# A minibinder against a Stella RimJ/RimL family N-acetyltransferase

Target sequence: MPQPELLTSRLRLRIRTLADVEPMVAMDTDPEVRRFLGPVDPDEHRAQVTAHITDGEPDFWAIERRERPGLIGLATIRPRPDGLGNQVTWRLAREAWGEGLATEAAAALVRHAEATPGYGPLVAIIDPGNAASIAVARRIGMVPIGEGVFYGGPRILYGFAPTAATDQSP

Starting binder sequence: SDEAELAAEIQRYAVERVARKKEHPDEPTPTLSEVFEMFLPGVRVNFPGLSDRALRNILEMNLPPAQ

This is the structural model for those sequences.
């Protein structure tokens, strides 16, 4: 069964198709979008995106505006091979920045994961200099839960606090 | 698990690659495809049940992007 479409007030998060390949490459070769991800080779990235789509990799959502179709971003949930949990990611093409849309998309993924049996704990792994992504993580209710070396360098781990019965600060 | 052990090995490689790039910034960084081919022979021997797709996913989730 295909993954569900997720709807918010302004966004549709949907399965990608091959029509999304070139918009993905355009977004992901923008140096400002890649600031904390590092540069990519466009041809290798095109092949990787195409493979993820043709292989039907689960839990990759094209982000698009409900009023104007066309990919403006990507949101994912991927189980980590190191056992840390399910890593959530979000990013938008530069033209979509500054409107709160990353928070809206990330919140939709969190709600979906909370409503879906079988997801383990959610984590985000964020470069300490990436203030925009840290702000999104905090706005969707994540807190810092640790630090570590990921992708060859230091990162902050974000996750969700234990249940309300375990910790309620004023 | 076998995937967690392989992920740890790939993470050590990632740390070394970042350090090497700082020391030799004009050296080309291997592509994901090149790193996949580097790891594949050992993976076939040491992790025979691991699919090519799973190896690619572990590399994606543990390697820094090319710089």
């Amino acid at each position: 069964m295909p993954q569900p479409e997720l709807l918010t007030s302004r966004l549709r998060l949907r399965i990608r198709t091959l029509a999304d390949v070139e918009p993905m490459v355009a977004m992901d070769t923008d140096p400002e979008v890649r600031r904390f991800l590092g540069p990519v080779d466009p041809d290798e990235h095109r092949a990787q995106v195409t493979a993820h789509i043709t292989d039907g990799e689960p839990d990759f959502w094209a982000i698009e505006r409900r009023e104007r179709p066309g990919l403006i971003g990507l949101a994912t949930i991927r189980p980590r091979p190191d056992g840390l949990g399910n890593q959530v990611t979000w990013r938008l093409a530069r033209e979509a920045w500054g409107e709160g849309l990353a928070t809206e998309a990330a919140a939709a993924l969190v709600r979906h994961a909370e409503a879906t049996p079988g997801y383990g704990p959610l984590v985000a792994i964020i470069d300490p200099g990436n203030a925009a992504s840290i702000a999104v993580a905090r706005r969707i209710g994540m807190v810092p839960i640790g630090e570590g070396v990921f992708y060859g360098g230091p990162r902050i781990l974000y996750g969700f606090a234990p249940t309300a019965a375990t910790d309620q600060s004023p | 698990s076998d995937e967690a052990e392989l992920a740890a090995e790939i993470q050590r490689y990632a740390v070394e690659r970042v350090a090497r790039k700082k020391e030799h910034p004009d050296e080309p960084t291997p592509t994901l495809s090149e790193v996949f081919e580097m790891f594949l022979p050992g993976v076939r021997v040491n992790f025979p049940g691991l699919s090519d797709r799973a190896l690619r996913n572990i590399l994606e989730m543990n390697l820094p992007p090319a710089q």

The target was a RimJ/RimL family N-acetyltransferase from Stella, and the binder was a 67-residue chain with three helices and a short tail. Helix 1 lay against target V149, F150 and G152, while the start of helix 2 met target E44. Helix 3 crossed a polar patch of target Q48, H52, E57 and R78 and reached the loop around P81. The tail ran beside target L37 to P39.

All structures and binding changes here were computed, and none was measured in the lab.

## Helix 3 and its surroundings

Trial 1 paired M61F with Q67R. Binder M61 lay against target R78 through P81 and Q87, with a backbone hydrogen bond to R80, while binder Q67 rested on target P39. On a quick computational pass, the pair seemed to hurt binding, and the starting design remained the template, the best design so far on which each trial was built. The variant could not be placed reliably, so there were no contacts to explain the loss.

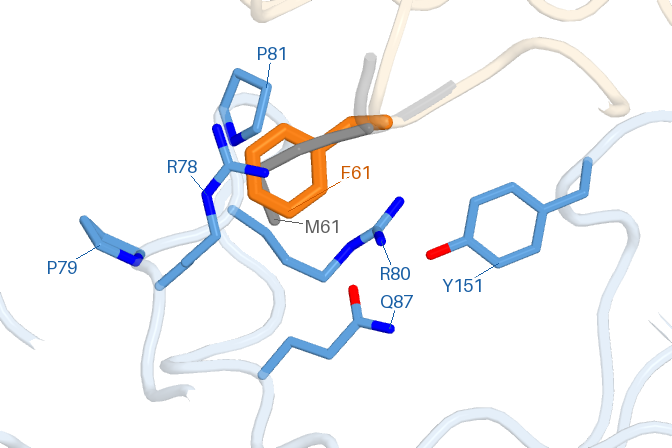
M61F beside target R78 to P81, Q87 and Y151, with the old side chain gray, the new one orange and target residues blue. Throughout, dashed lines are the polar contacts of just the one model drawn; the text goes by what most predictions agree on, which may be fewer bonds.

Trial 2 combined E3R, I58T and E60L. Binder E3 grazed target P81 and I58 packed against it, while E60 hydrogen-bonded to target Q48 and H52 and formed a salt bridge with R78. The prediction was severely impaired binding, with no dependable pose, and the template stood. Leucine may have been a poor match for that polar patch, and threonine offered less nonpolar surface to the proline, but the three effects could not be separated.

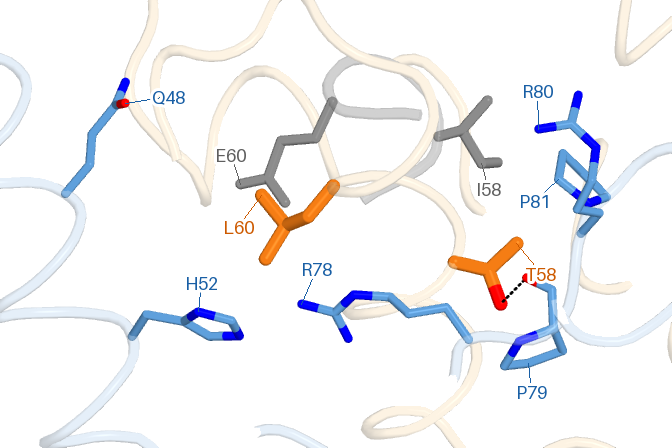
E60L and I58T with target Q48, H52 and R78 to P81.

Trial 3 made V15R and R56Y. Binder V15 sat against target G152, and R56 had no consistent partner. Placed in the template, these mutations seemed unfavorable to predicted binding and were dropped. The pose was uncertain, but glycine lets a helix approach closely, and a long, charged arginine may not have fitted there.

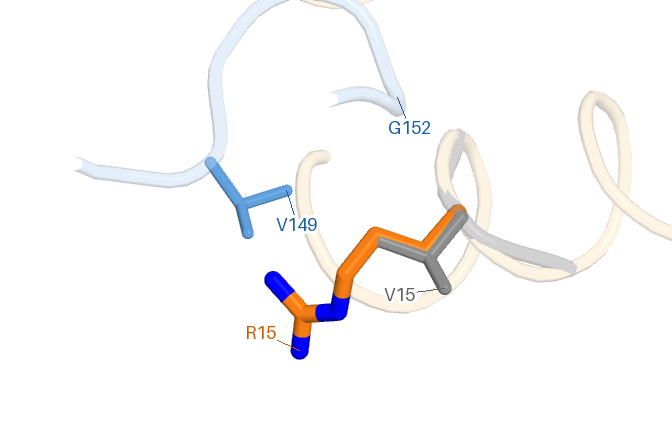
V15R laid onto the earlier design's pose, near target V149 and G152.

Trial 4 introduced V15A and E60K, changing the valine on target G152 and the glutamate that joined target Q48, H52 and R78. With these applied, binding was expected to fall steeply, and neither was kept. No clear binding mode emerged. Lysine would plausibly be repelled by target R78, and alanine may also have loosened the fit of helix 1.

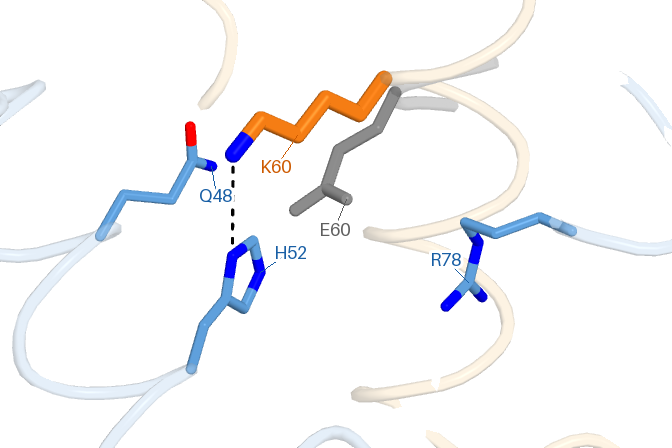
E60K facing target Q48, H52 and R78.

## Around the start of helix 2

Trial 5 joined T31V to L63R. Binder T31 leaned on target E44 just before helix 2, and L63, at the base of the tail, only brushed target Y151. In their presence, modelled binding appeared greatly diminished, so the template was unchanged. Without a reliable pose the cause stayed open: valine removed a hydroxyl next to an acid, and arginine put a charge where leucine may have supported the tail.

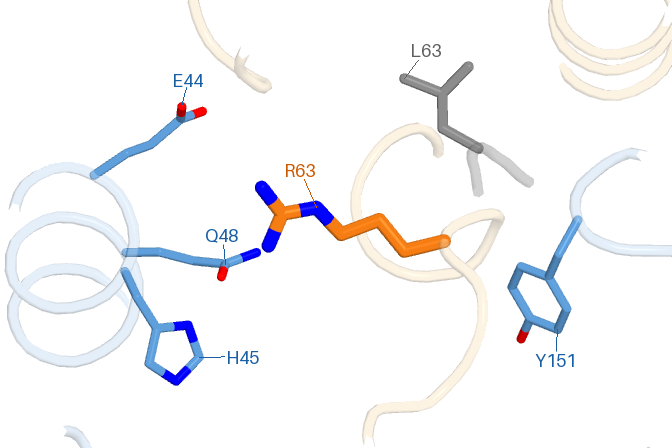
L63R laid onto the earlier design's pose, with target E44, H45, Q48 and Y151.

Trial 6 tested L32S and E60D. Binder L32 bonded to target E44 through its backbone, and E60 reached target Q48, H52 and R78. A first computed look suggested that the pair hurt binding, and it was set aside with no trustworthy pose. Serine could in principle keep the backbone bond, but may have packed less well within the binder. Aspartate kept the charge but may have held it in an awkward position.

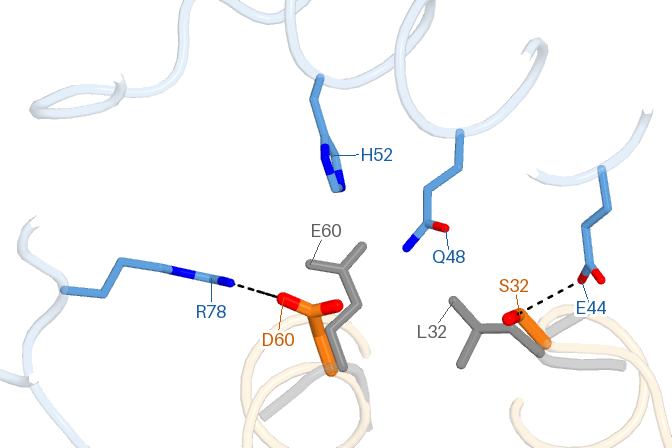
E60D and L32S with target E44, Q48, H52 and R78.

## The target's P81 and Y151 loops

Trial 7 made A4L and I58V. Binder A4 lay just within reach of target P81 and D82, and I58 rested on P81. The model indicated essentially unaltered binding, so the template stayed. L4 now packed against target D82, and V58 kept the proline contact. Apparently valine was large enough for that job, and the extra contact at the edge brought no evident net benefit.

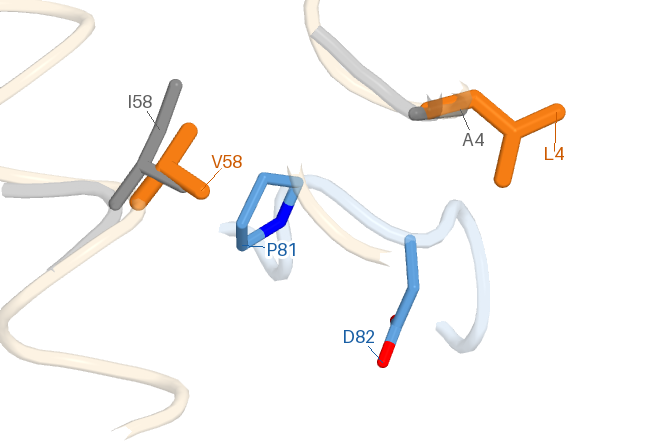
A4L and I58V next to target P81 and D82.

Trial 8 brought in Q11W and N62F. Binder Q11 lay against target V149 and F150 and hydrogen-bonded to the V149 backbone, while N62 bonded to target R80. In the template, the pair seemed strongly unfavorable to computed binding and was discarded. The complex was poorly defined, but replacing both amides with large rings may have cost hydrogen bonds and crowded the loops.

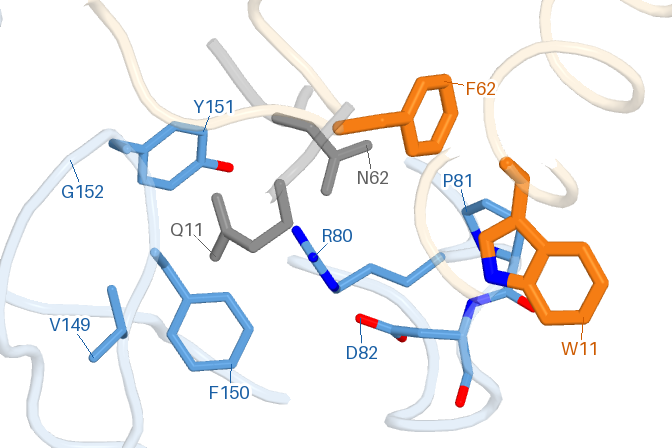
N62F and Q11W with target R80 to D82 and V149 to G152.

Trial 9 returned to M61F, this time with P65N. Binder M61 lay along target R78 to P81 and Q87, and P65 touched target L37 and G38. With both applied, binding was predicted to go up, and this became the template.

F61 packed against target R80, P81, R78 and Q87, although binder positions 61 and 62 lost their hydrogen bonds to R80. N65 kept the G38 contact and bonded to the target P39 backbone. Further along, the backbones of binder A66 and Q67 gained bonds to target Q48 and R34, respectively, and Q67 met L37. Removing the proline probably let the tail settle differently, though neither mutation was tested alone.

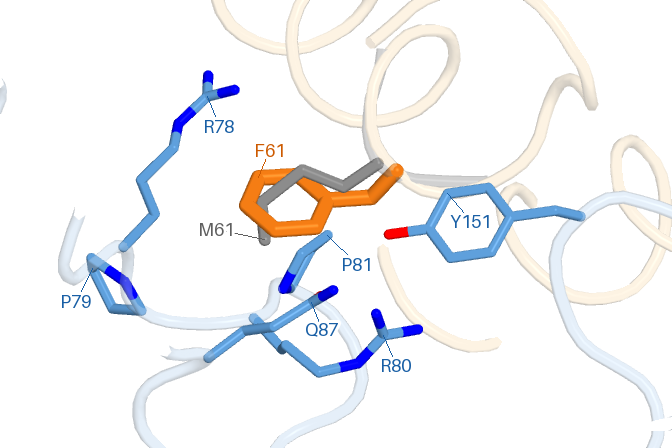
M61F among target R78 to P81, Q87 and Y151.

Trial 10 added Q11E and N62T. In this template, binder Q11 touched target V149 and F150 and bonded to the G152 backbone, while N62 only skimmed Y151 and G152. In the presence of the pair, predicted binding appeared enhanced, and both were carried forward.

E11 kept its packing and bonded to the backbone of both target Y151 and G152, whereas T62 remained peripheral. A carboxylate is well suited to accepting hydrogen bonds from neighboring backbone NH groups, which offered a likely explanation. Elsewhere, binder A4 met target D82, and the backbones of binder L32 and P64 bonded to target E44 and R34, respectively.

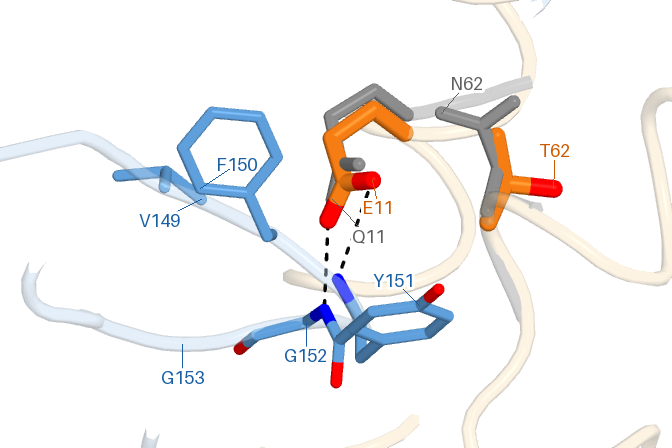
Q11E and N62T beside target V149 to G153.

Trial 11 made E11G and F61R, replacing the glutamate on the target's Y151 loop and the ring against target R78, R80, P81 and Q87. A quick pass predicted a large loss of binding, and the template was retained. No reliable pose was found. Glycine would remove the side-chain bonds and could weaken helix 1, while arginine would bring positive charge close to the target's own arginines.

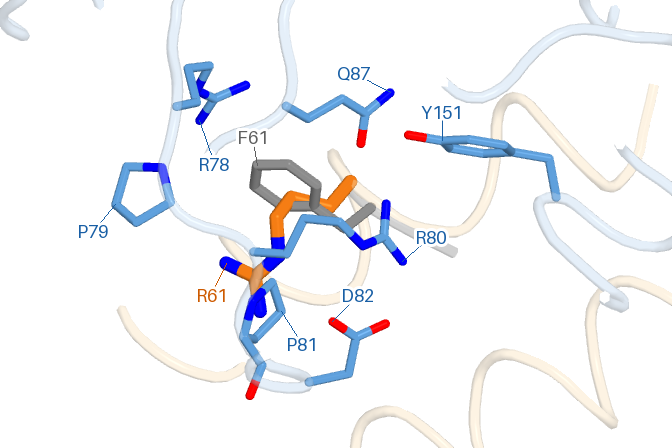
F61R laid onto the earlier design's pose, with target R78 to D82, Q87 and Y151.

Trial 12 combined E60S with the reversion F61M. Binder E60 engaged target Q48, H52 and R78, and F61 covered the neighboring P81 loop. Modelled binding came out about the same, so the template kept E60 and F61. S60 hydrogen-bonded to target R78, and M61 recovered its P79 contact and backbone bond to R80. The salt bridge therefore looked dispensable here, perhaps because a small polar residue still suited the patch or because methionine compensated.

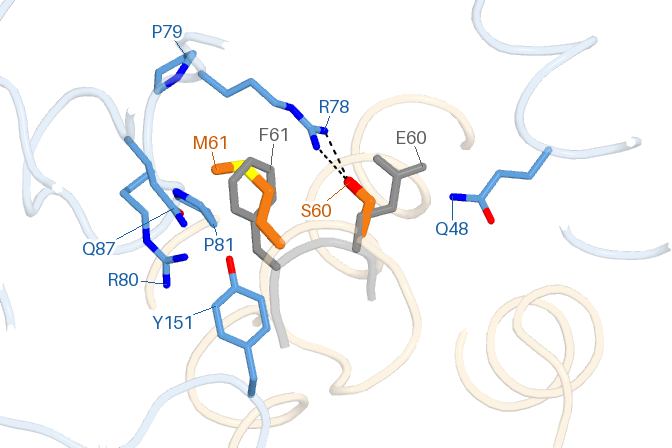
F61M and E60S with target Q48, R78 to P81, Q87 and Y151.

Trial 13 introduced V18T and L32V. Binder V18 touched target G152, and the L32 backbone bonded to target E44. Placed in the template, the pair seemed favorable to predicted binding, and both were adopted. T18 hydrogen-bonded to the G152 backbone, while V32 preserved the bond to E44. Threonine has nearly the shape of valine, so it plausibly added a polar contact without disturbing the fit, although V32 may also have contributed.

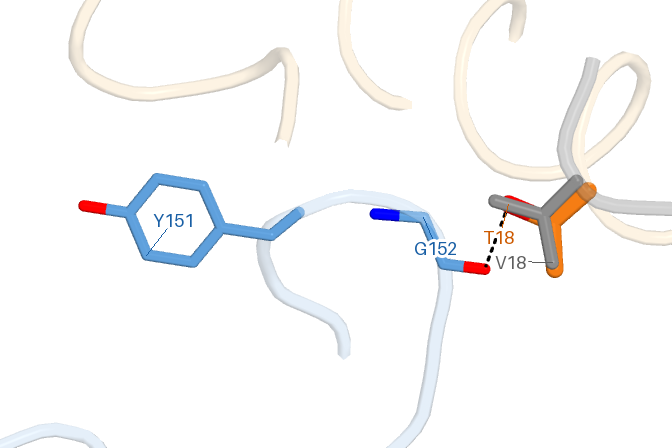
V18T next to target Y151 and G152.

## The tail and the helices beside it

Trial 14 tested E5R and Q67R. Binder E5 had no regular target contact, while Q67 lay against target L37 and Y151 with its backbone bonded to R34. With these applied, binding was expected to stay roughly flat, and the template did not change. R5 found no partner either. R67 kept the glutamine's contacts but came near the like charge of target R155, so neither arginine appeared to add anything useful.

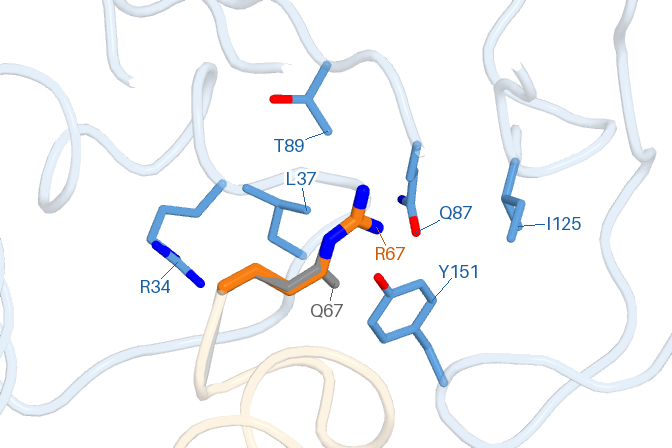
Q67R with target R34, L37, Q87, T89, I125 and Y151.

Trial 15 paired V32D with L63T. The backbone of binder V32 bonded to target E44, and L63 made only glancing contact with Y151. In their presence, computed binding appeared sharply diminished, and both were rejected.

D32 kept the backbone bond but placed its negative charge beside target E44. T63 still grazed Y151, yet the tail lost its backbone bonds to target R34 and Q48. Charge repulsion was one likely cost, and the loss of a leucine that helped position the tail may have been another.

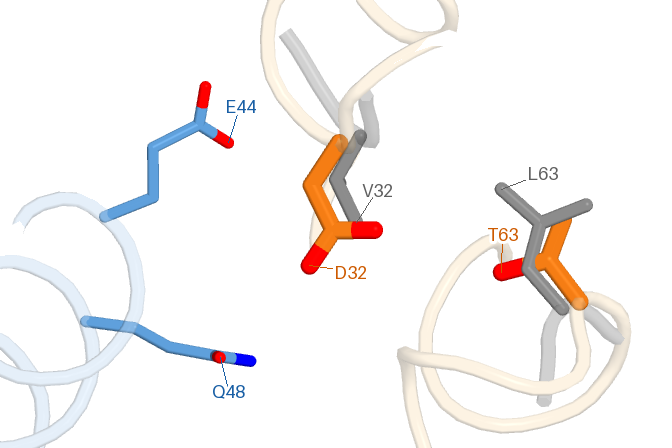
V32D and L63T with target E44 and Q48.

Trial 16 combined L63I, A66G and Q67K. Binder L63 brushed target Y151, the A66 backbone bonded to Q48, and Q67 contacted R34, L37 and Y151. On a quick pass, the set seemed to hurt predicted binding badly, and the template stood. No pose was firm enough to show why. Glycine may have made the tail too flexible, or the branching of isoleucine may have altered its path.

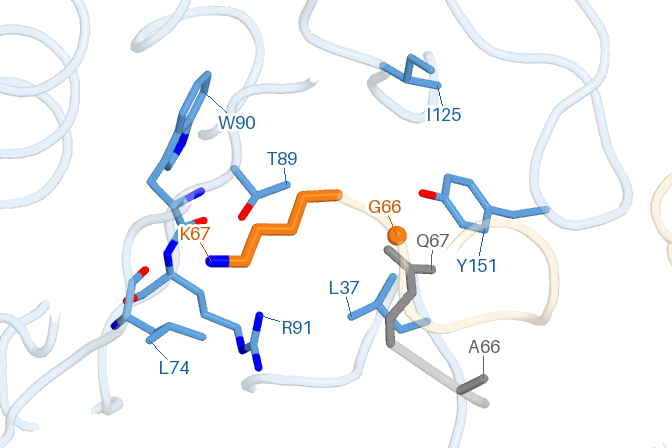
Q67K and A66G laid onto the earlier design's pose, near target L37, T89 to R91, I125 and Y151.

Trial 17 made E11R and V15G. Binder E11 packed against target V149 and F150 and bonded to the Y151 and G152 backbone, while V15 rested on G152. The model returned greatly impaired binding, and neither mutation was kept.

R11 left that loop to form a salt bridge with target D82, close to the positive R80, and G15 scarcely reached G152. Binder residues 31 to 33 also lost their contacts with target E44. The binder had probably shifted, and a new salt bridge did not make up for what it gave away.

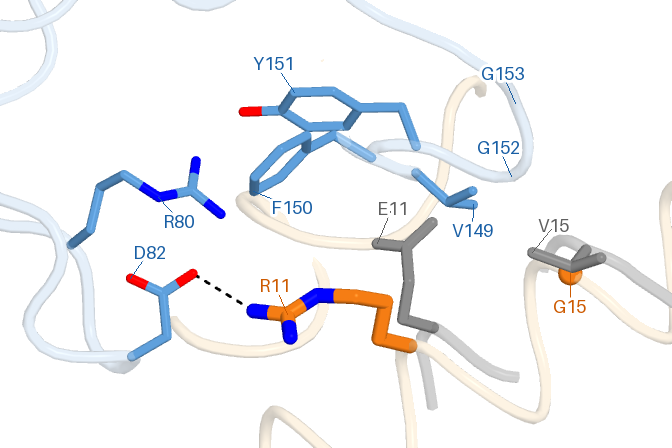
E11R and V15G with target R80, D82 and V149 to G153.

Trial 18 brought together F47Y, I58V and Q67R. Binder F47 had no steady partner, I58 touched target P81, and Q67 contacted target R34, L37 and Y151. In the template, the set seemed favorable to modelled binding, and all three were carried forward.

Y47 made no lasting target contact, and V58 and R67 kept their predecessors' partners, so the contacts did not explain the gain. I58V and Q67R had each appeared in a neutral pair, which hinted at a role for Y47 without isolating it.

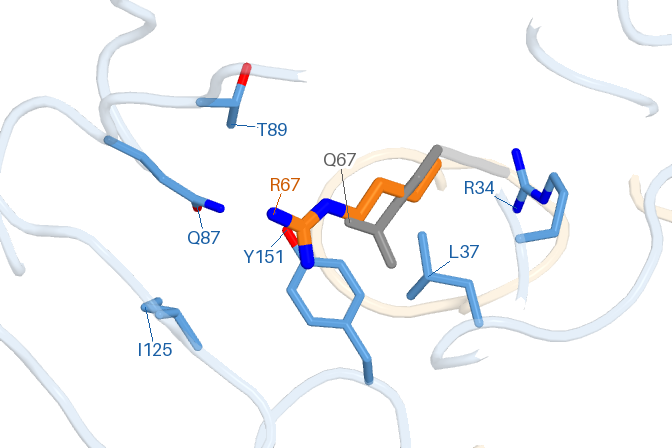
Q67R among target R34, L37, Q87, T89, I125 and Y151.

## The whole interface

The design from trial 18 was the best overall, with predicted binding far better than at the start and a confidently modelled interface. It carried Q11E, V18T, L32V, F47Y, I58V, M61F, N62T, P65N and Q67R. Both mutations rejected in trial 1 were among these, which suggested that their effects depended on the surrounding sequence.

Final binder sequence: SDEAELAAEIERYAVERTARKKEHPDEPTPTVSEVFEMFLPGVRVNYPGLSDRALRNVLEFTLPNAR

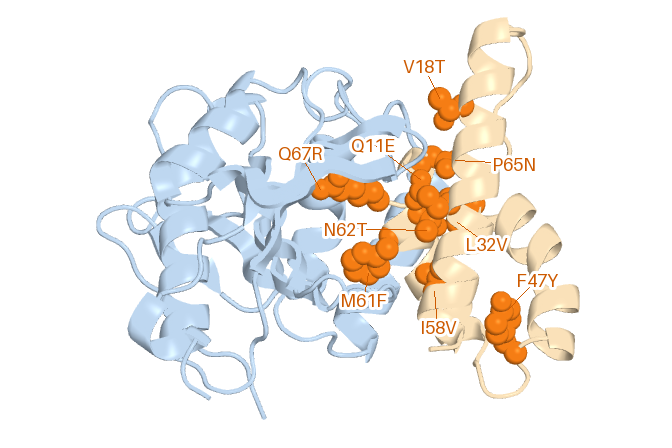
The final complex, with the target pale blue, the binder pale orange and side chains that differ from the start as orange spheres.

On helix 1, the predictions favored side chains matched to the backbone of target Y151 and G152: glutamate at binder position 11, a compact valine at 15 and threonine at 18. At the start of helix 2, they favored backbone and hydroxyl donors from binder residues 31 to 33 around target E44, with a hydrophobic side chain at 32.

On helix 3, binder R53 paired with target E57, and N57 with R78. The preferred designs had valine or isoleucine at 58 against target P81, glutamate at 60 in the polar patch, and phenylalanine at 61, although serine at 60 with methionine at 61 did about as well. The tail fared best with L63, N65 and A66, its backbone bonded to target R34 and Q48, and glutamine or arginine at 67 against target L37 and Y151.

Because mutations always came in groups, the warnings remained inferences. The predictions disfavored designs with tryptophan, glycine or arginine at binder position 11, arginine or a very small residue at 15, serine or aspartate at 32, leucine, lysine or aspartate at 60, arginine at 61, or any of the tested replacements for L63.